# Tuning a minibinder against a DNA-deoxyinosine glycosylase

The target, DNA-deoxyinosine glycosylase from Methanospirillum: MNRLSDRLIGFEPVVDITSRVLIVGSFPSKLSLQTGQYYANPRNDFWKIMGTIIGMPVDLPYDDRLSFLLSQGFGLWDVVYSCSRMGSSDSAIRDPEPAPIGSLLSRYPGISAVFCNGRRSETGLEQAMKLGQENKKRMVHTGYLPSSSPAHAVRFEEKCQSWMILRDYIVP

The starting binder, 75 residues long: DPERRARLRELFAAQLARFVESRAILAGIDAGDPAVLQEFPRPPSPRRIRWNRRALILRAYFTAAKMRRYGRELA

Predicted complex (target, then binder):
């Protein structure tokens, strides 16, 4: 079936019951899908930024980087659950099925904030948050982070400065 | 300074609560407690169990380190 070869499924969320902040992208890049790893492109600044702001050693193996994020109260997901894609950029996303972030937030009441990694994530968040709103409306802070993608032409230090807001969600 | 000491006690109490929580969840995972395991996003794979156990161990380590630091400043 040729149409199934064109449809891509994103990652499961990385969260646990101690999570406080969800960081969401749009959809995994081609390299991320090939490796099964969030933000696998070495030119993506995500891991270096998080290393800088939360003190995570930059050379940890991937599974240990996930454990470190979780230990600090951060979770990961994307706003698109499945889509068609013809390239790695967010502009290549076609026919998106939104991820049920509303359901995730209902299941994990400790999450008090959702931060969007990039404009495409920010644009898609409203629809994703609507999925699973059977429960009472919850106050959840939403915020924007300049994209960690190499396509976002901003100096690394400037990205780190903007992402520093995430430190407000680490218990001191 | 009394205000600084009061703040340090609050920080210590917050870290103690996080430490106790982390140890309780970890013990539940290790015991195979269904109530604890049901809180994961899906029936957990062995890889996901390893992630979460390690995350809870790290969380407990960091909270203990902060408690020791705040306790030293209170002494």
């Amino acid at each position: 079936m040729n149409r199934l070869s064109d449809r891509l499924i994103g990652f499961e969320p990385v969260v646990d019951i101690t999570s406080r902040v969800l960081i969401v992208g749009s959809f995994p890049s081609k390299l991320s899908l090939q490796t099964g790893q969030y933000y696998a492109n070495p030119r993506n600044d995500f891991w270096k930024i998080m290393g800088t702001i939360i003190g995570m050693p930059v050379d940890l193996p991937y599974d240990d980087r996930l454990s470190f994020l979780l230990s600090q109260g951060f979770g990961l997901w994307d706003v698109v659950y499945s889509c068609s894609r013809m390239g790695s950029s967010d502009s290549a996303i076609r026919d998106p099925e939104p991820a049920p972030i509303g359901s995730l937030l209902s299941r994990y009441p400790g999450i008090s904030a959702v931060f969007c990694n990039g404009r495409r994530s920010e644009t898609g968040l409203e629809q994703a948050m609507k999925l699973g709103q059977e429960n009472k409306k919850r106050m959840v802070h939403t915020g924007y982070l300049p994209s960690s993608s190499p396509a976002h032409a901003v100096r690394f230090e400037e990205k780190c400065q903007s992402w520093m807001i995430l430190r407000d969600y680490i218990v001191p | 300074d009394p205000e600084r000491r009061a703040r340090l006690r609050e920080l210590f109490a917050a870290q103690l609560a996080r430490f106790v929580e982390s140890r309780a969840i970890l013990a539940g995972i290790d015991a195979g407690d269904p109530a604890v395991l049901q809180e994961f996003p899906r029936p957990p794979s062995p890889r996901r169990i390893r992630w979460n156990r390690r995350a809870l161990i790290l969380r407990a380590y960091f909270t203990a380190a902060k408690m020791r630091r705040y306790g030293r400043e209170l002494a």

The site takes in the target's helical stretch from D63 to Q72, a loop running from E12 to T18, R107 and Y108, and the chain's end at V171 and P172. The binder's third helix lies across much of this surface, joined by its first two helices and a loop.

Every structure and binding effect here is computed, and none is measured. Each step makes a pair of replacements in the binder and is compared with the baseline, the best design so far.

## The third helix and the loop before it

Step 1 is R47V/L58Q. R47 forms a salt bridge with target D63, and L58 rests against target S67, F68 and S71. Would this set the binder back?

Prediction: yes, binding worsens sharply. No reliable pose emerges. Valine cannot form the salt bridge, and glutamine puts a polar group beside an aromatic ring, so either could be responsible.

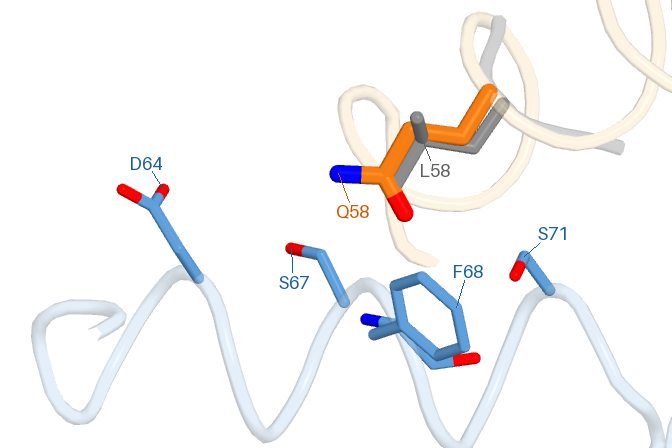
L58Q overlaid on the earlier pose near target S67, F68 and S71, with the old side chain gray, the new one orange and target residues blue. Here and below, any dashes link polar atoms that lie close in one sampled model; the text goes by what most predictions agree on, which may be fewer bonds.

Step 2 is R42H/R59K. R42, in the loop, pairs with target E12, while R59 lies against target T18 and S71. True or false: the pair would cost some binding?

Prediction: true, binding is lost, and the pose becomes uncertain. Lysine keeps the charge at 59, but may miss the packing offered by arginine's broad, flat tip. Histidine's share of the loss is unknown.

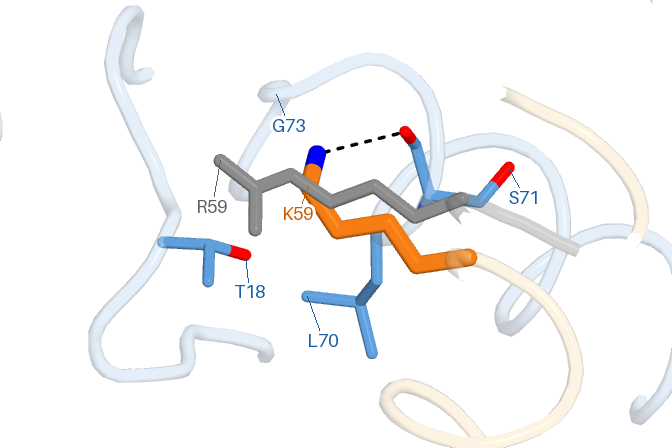
R59K beside target T18, L70 and S71.

Step 3 is P41Q/R59Y. P41 touches target Y108 and makes a backbone hydrogen bond to target R107; R59 meets target T18 and S71. Is this affinity-enhancing, affinity-reducing or affinity-neutral?

Prediction: strongly affinity-reducing, with no trustworthy pose. This second substitute for R59 hints that arginine fits best there, although glutamine may also disturb the loop.

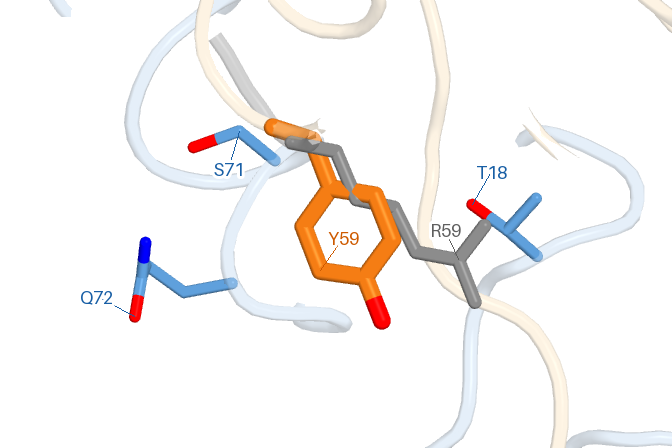
R59Y overlaid on the earlier pose near target T18, S71 and Q72.

Step 4 is R47N/A55S. R47 pairs with target D63, and the small A55 sits against target S67 and L70. Does this variant represent an improvement?

Prediction: no, a large regression. The binder cannot be placed with confidence. Asparagine gives up the charge at 47, as valine did, and serine's hydroxyl may be poorly suited to a snug spot beside a leucine.

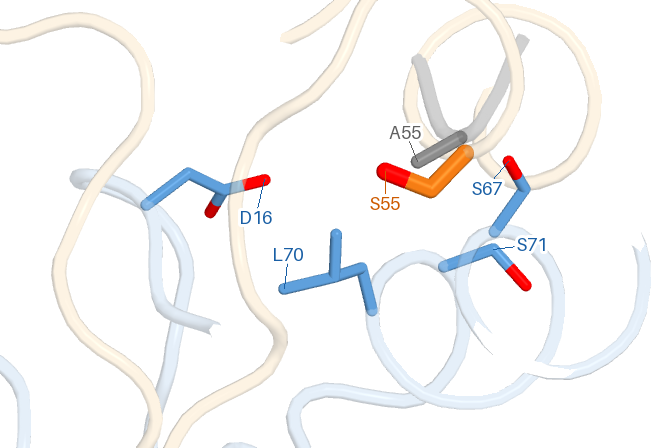
A55S overlaid on the earlier pose near target S67, L70 and S71.

Step 5 is R48L/A55V. R48 bridges to target E12 and hydrogen-bonds to the backbone of target P13; A55 contacts target S67 and L70. Does the pair improve binding?

Prediction: no, it makes binding much worse, leaving the pose in doubt. Leucine can make neither polar contact. Valine may crowd the space at 55, and its branched side chain is less comfortable in a helix.

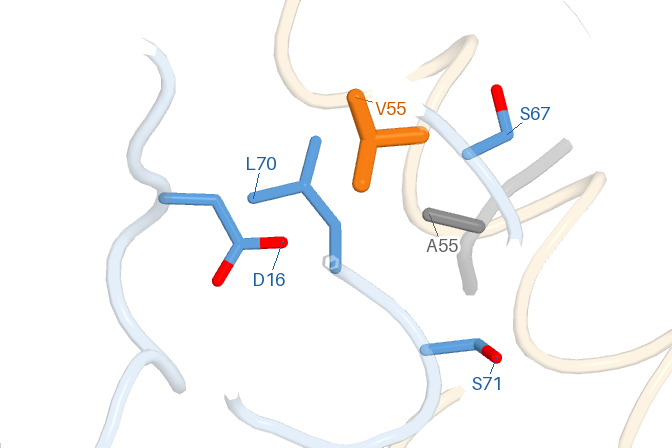
A55V among target D16, S67, L70 and S71.

Step 6 is R48K/N52H. R48 holds target E12 and P13, whereas N52 only grazes target V15, D16 and L70. In which direction does binding move, if any?

Prediction: upward, by a wide margin. K48 keeps the E12 salt bridge without the P13 bond, H52 still makes only light contact, and binder F40 now meets target D16. A positive charge appears sufficient at 48, but these modest changes hardly explain so large a gain. R48K/N52H enters the baseline.

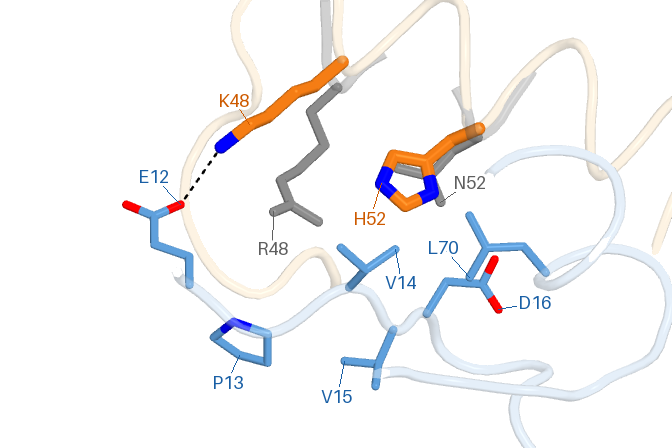
R48K and N52H along the target loop from E12 to D16, with target L70 nearby.

## Around the target's F68 and P172

Step 7 is V20E/F62D. V20, in the first helix, has no lasting target contact, and F62, in the third, leans on target F68. Would this be a step backward?

Prediction: no, a step forward. E20 stays clear of the target and D62 just brushes target Q72. Binder Q15, H52 and Y70 add contacts with target V171, D16 and P172 respectively, while E39 stops touching target I17 and K66 leaves target P172. The aromatic contact seems dispensable, and the benefit may come from a small resettling of the interface. Both replacements are kept.

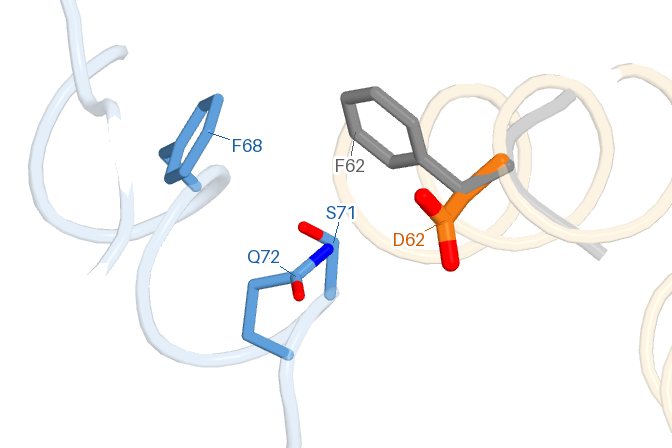
F62D near target F68, S71 and Q72.

Step 8 is L11I/L56I. L11, in the first helix, nestles against target P172; L56, in the third, skims target T18. True or false: these swaps would cost some binding?

Prediction: true, much binding is lost, and no dependable pose remains. Isoleucine is just as hydrophobic as leucine, so shape is the likelier issue: branching close to the backbone could upset packing in either helix.

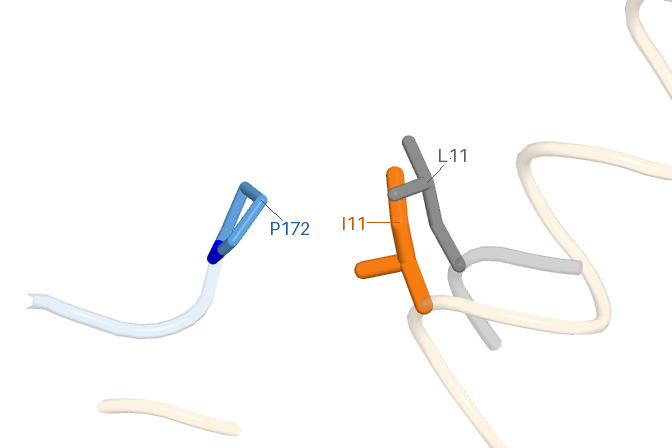
L11I overlaid on the earlier pose beside target P172.

## The binder's loop and the surrounding helices

Step 9 is P41R/R42K. P41 contacts target R107 and Y108, and R42 pairs with target E12. Is this affinity-enhancing, affinity-reducing or affinity-neutral?

Prediction: strongly affinity-reducing. R41 presses against the like-charged target R107, and K42 makes no lasting contact. Binder H52 loses its hold on target D16 and L70, although E39 picks up target I17 and R107. Repulsion between the arginines is a plausible cause.

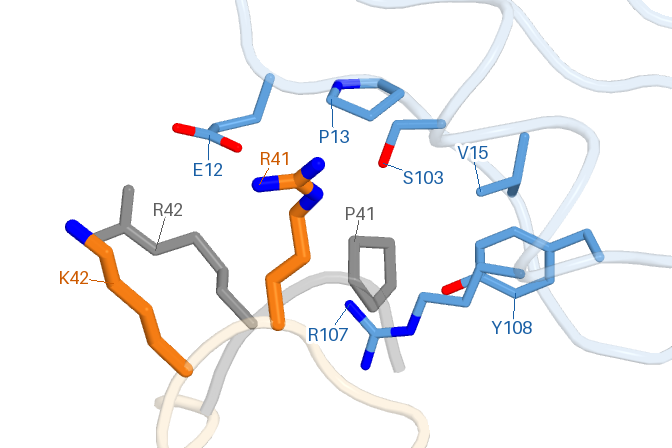
P41R and R42K near target E12, R107 and Y108.

Step 10 is L11W/A55G. L11 rests on target P172, and A55 now touches target S67, L70 and S71. Does this variant represent an improvement?

Prediction: no, a large regression. The binder adopts a different pose, with W11 on target D64, S67 and F68 and G55 out of steady contact. Tryptophan may be too bulky for the original position, while glycine removes a packing methyl and tends to loosen helices.

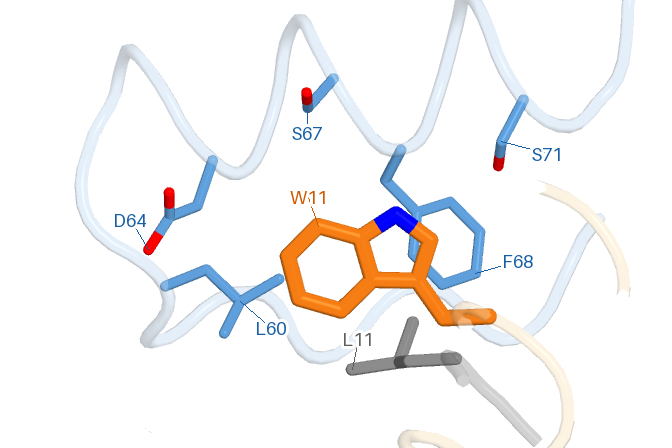
L11W near target D64, S67 and F68, with the old binder overlaid on the new pose.

Step 11 is A14V/W51R. A14, in the first helix, makes no regular target contact. W51, in the third, hydrogen-bonds to target D63, lies against it and target L66, and makes a backbone hydrogen bond to target S67. Does the pair improve binding?

Prediction: yes. R51 forms a salt bridge with target D63, packs against target L66 and L70, and retains the S67 bond; V14 grazes target V171. The binder gives up P41's packing on target Y108, L58's on target S71, and H52's hydrogen bond to target D16. Arginine probably suits this spot because its long stem covers the leucines while its tip meets the acid, though V14 may contribute. Both join the baseline.

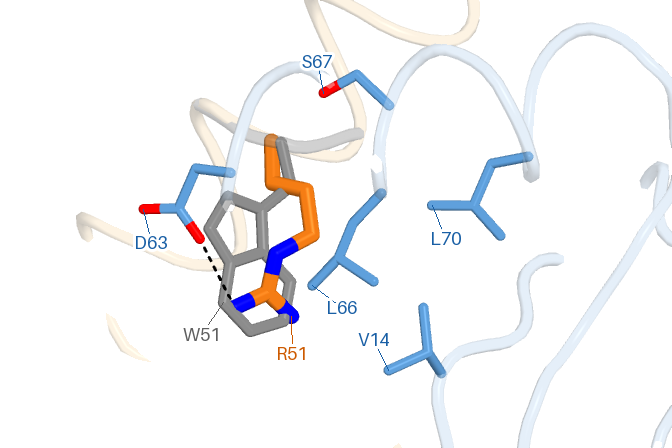
W51R beside target D63, L66, S67 and L70.

Step 12 is L16E/L56Q. L16, in the first helix, has no consistent target contact, and L56 lightly touches target T18. Which way does binding move, if at all?

Prediction: steeply downward, with no convincing pose. Target contacts explain little here. These leucines may support the binder's own fold, which would also fit the loss seen with L11I/L56I.

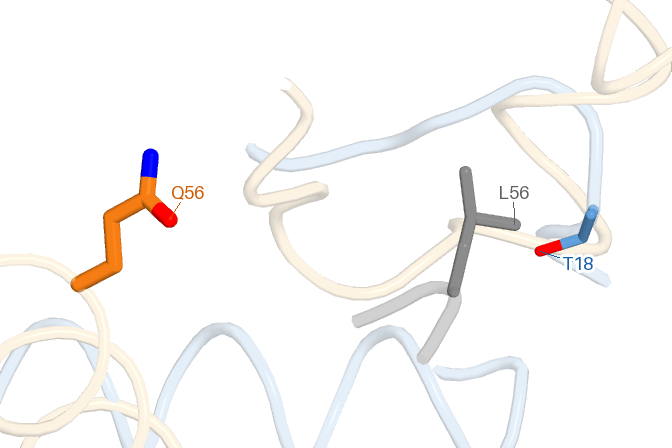
L56Q overlaid on the earlier pose near target T18.

## The first helix and the loop

Step 13 is Q15N/R42D. Q15 hydrogen-bonds to the backbone of target V171 and P172, and R42 bridges to target E12. Would this set the binder back?

Prediction: no, it is more like standing still. The shorter N15 reaches only P172, and D42 merely brushes target E12 and R107. Binder F40 and K66 regain packing on target D16 and P172, perhaps compensating. The salt bridge from 42 looks optional, and the baseline is unchanged.

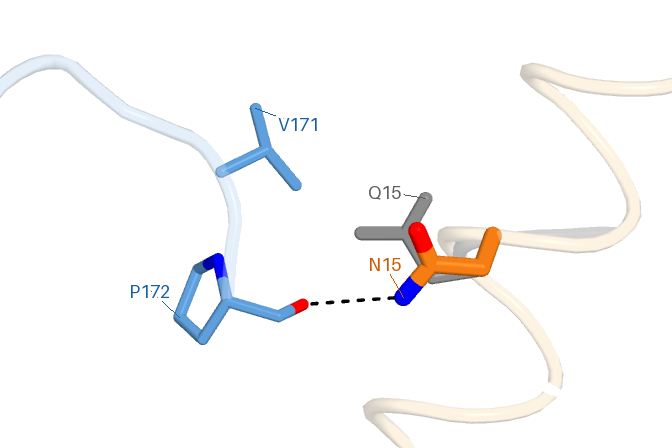
Q15N beside target V171 and P172.

Step 14 is P41G/R42D. By now P41 only skims target E12, with which R42 still pairs. True or false: this would cost some binding?

Prediction: false, it gains binding. Neither new residue holds a steady target contact, but binder E39 forms a salt bridge with target R107, and L58 returns to target S71. A more flexible, less positive loop may let E39 reach its partner. Since R42D previously came with Q15N, glycine's own contribution is not isolated. Both replacements are carried forward.

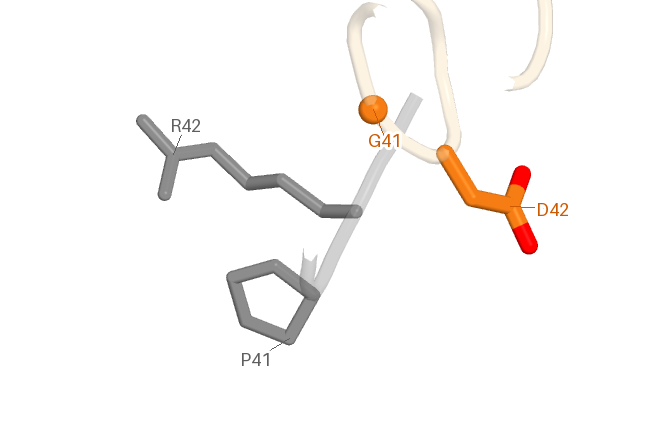
P41G and R42D, with the old binder overlaid on the new pose and no target residue close enough to draw.

Step 15 is L11Q/Q15Y. L11 sits on target P172, and Q15 bonds to the backbone of target V171 and P172. Is this affinity-enhancing, affinity-reducing or affinity-neutral?

Prediction: strongly affinity-reducing. Q11 only grazes target V171, while Y15 packs against and bonds to P172 alone. Binder K66 and Y70 lose their contacts with this end of the target. A55 gains target S71, but binder R18 and R59 come close to the like-charged target R20. A weaker grip on the chain's end, together with that repulsion, could explain the drop.

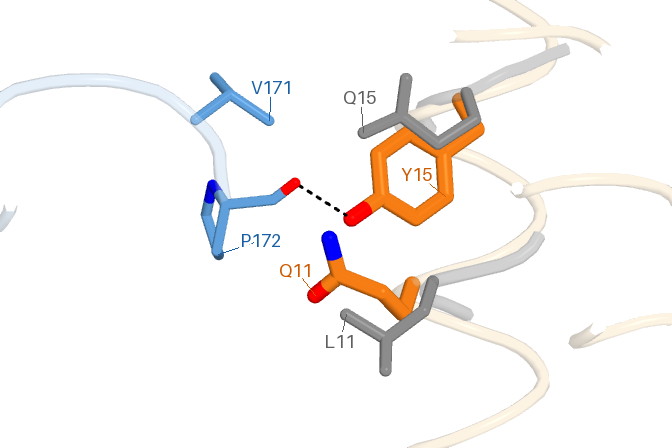
L11Q and Q15Y beside target V171 and P172.

## The interface as a whole

The best design comes from step 14 and carries A14V/V20E/P41G/R42D/R48K/W51R/N52H/F62D. It is predicted to bind far better than the start, with a confidently modelled interface.

Its sequence: DPERRARLRELFAVQLARFEESRAILAGIDAGDPAVLQEFGDPPSPRKIRRHRRALILRAYDTAAKMRRYGRELA

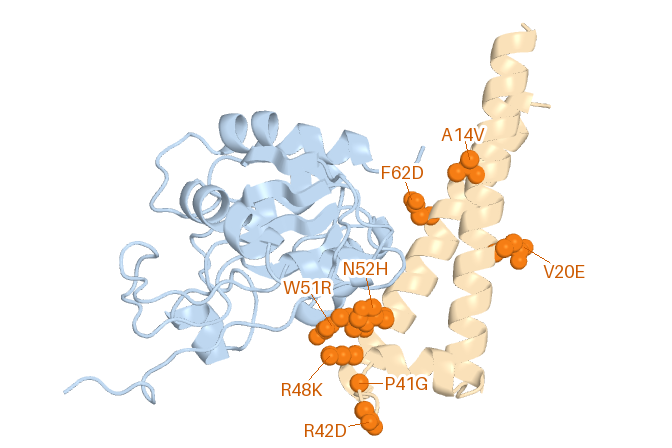
The final complex, with the target pale blue, the binder pale orange and side chains that differ from the start as orange spheres.

Because replacements came in pairs, the preferences at single positions remain inferences. The predictions favor positive side chains on the third helix facing the target's acids: R47 and R51 at D63, R54 at D64, and K48 at E12. Between and beyond them, they favor close packing, with binder H52 on target D16 and L70, a small A55 on target S67 and L70, L58 on target F68, and R59 on target T18 and S71.

At the target's V171 and P172, the favored arrangement has binder L11, R18 and Y70 providing packing, while Q15 and K66 donate hydrogen bonds to the backbone. Near target R107, it has the acidic E39, followed by a loop that needs little direct contact.

The predictions argue against a positive charge at binder position 41, uncharged residues at 47 or 48, and substitutes for A55 or R59. They also favor keeping the leucines at 11, 16, 56 and 58, even those that scarcely meet the target.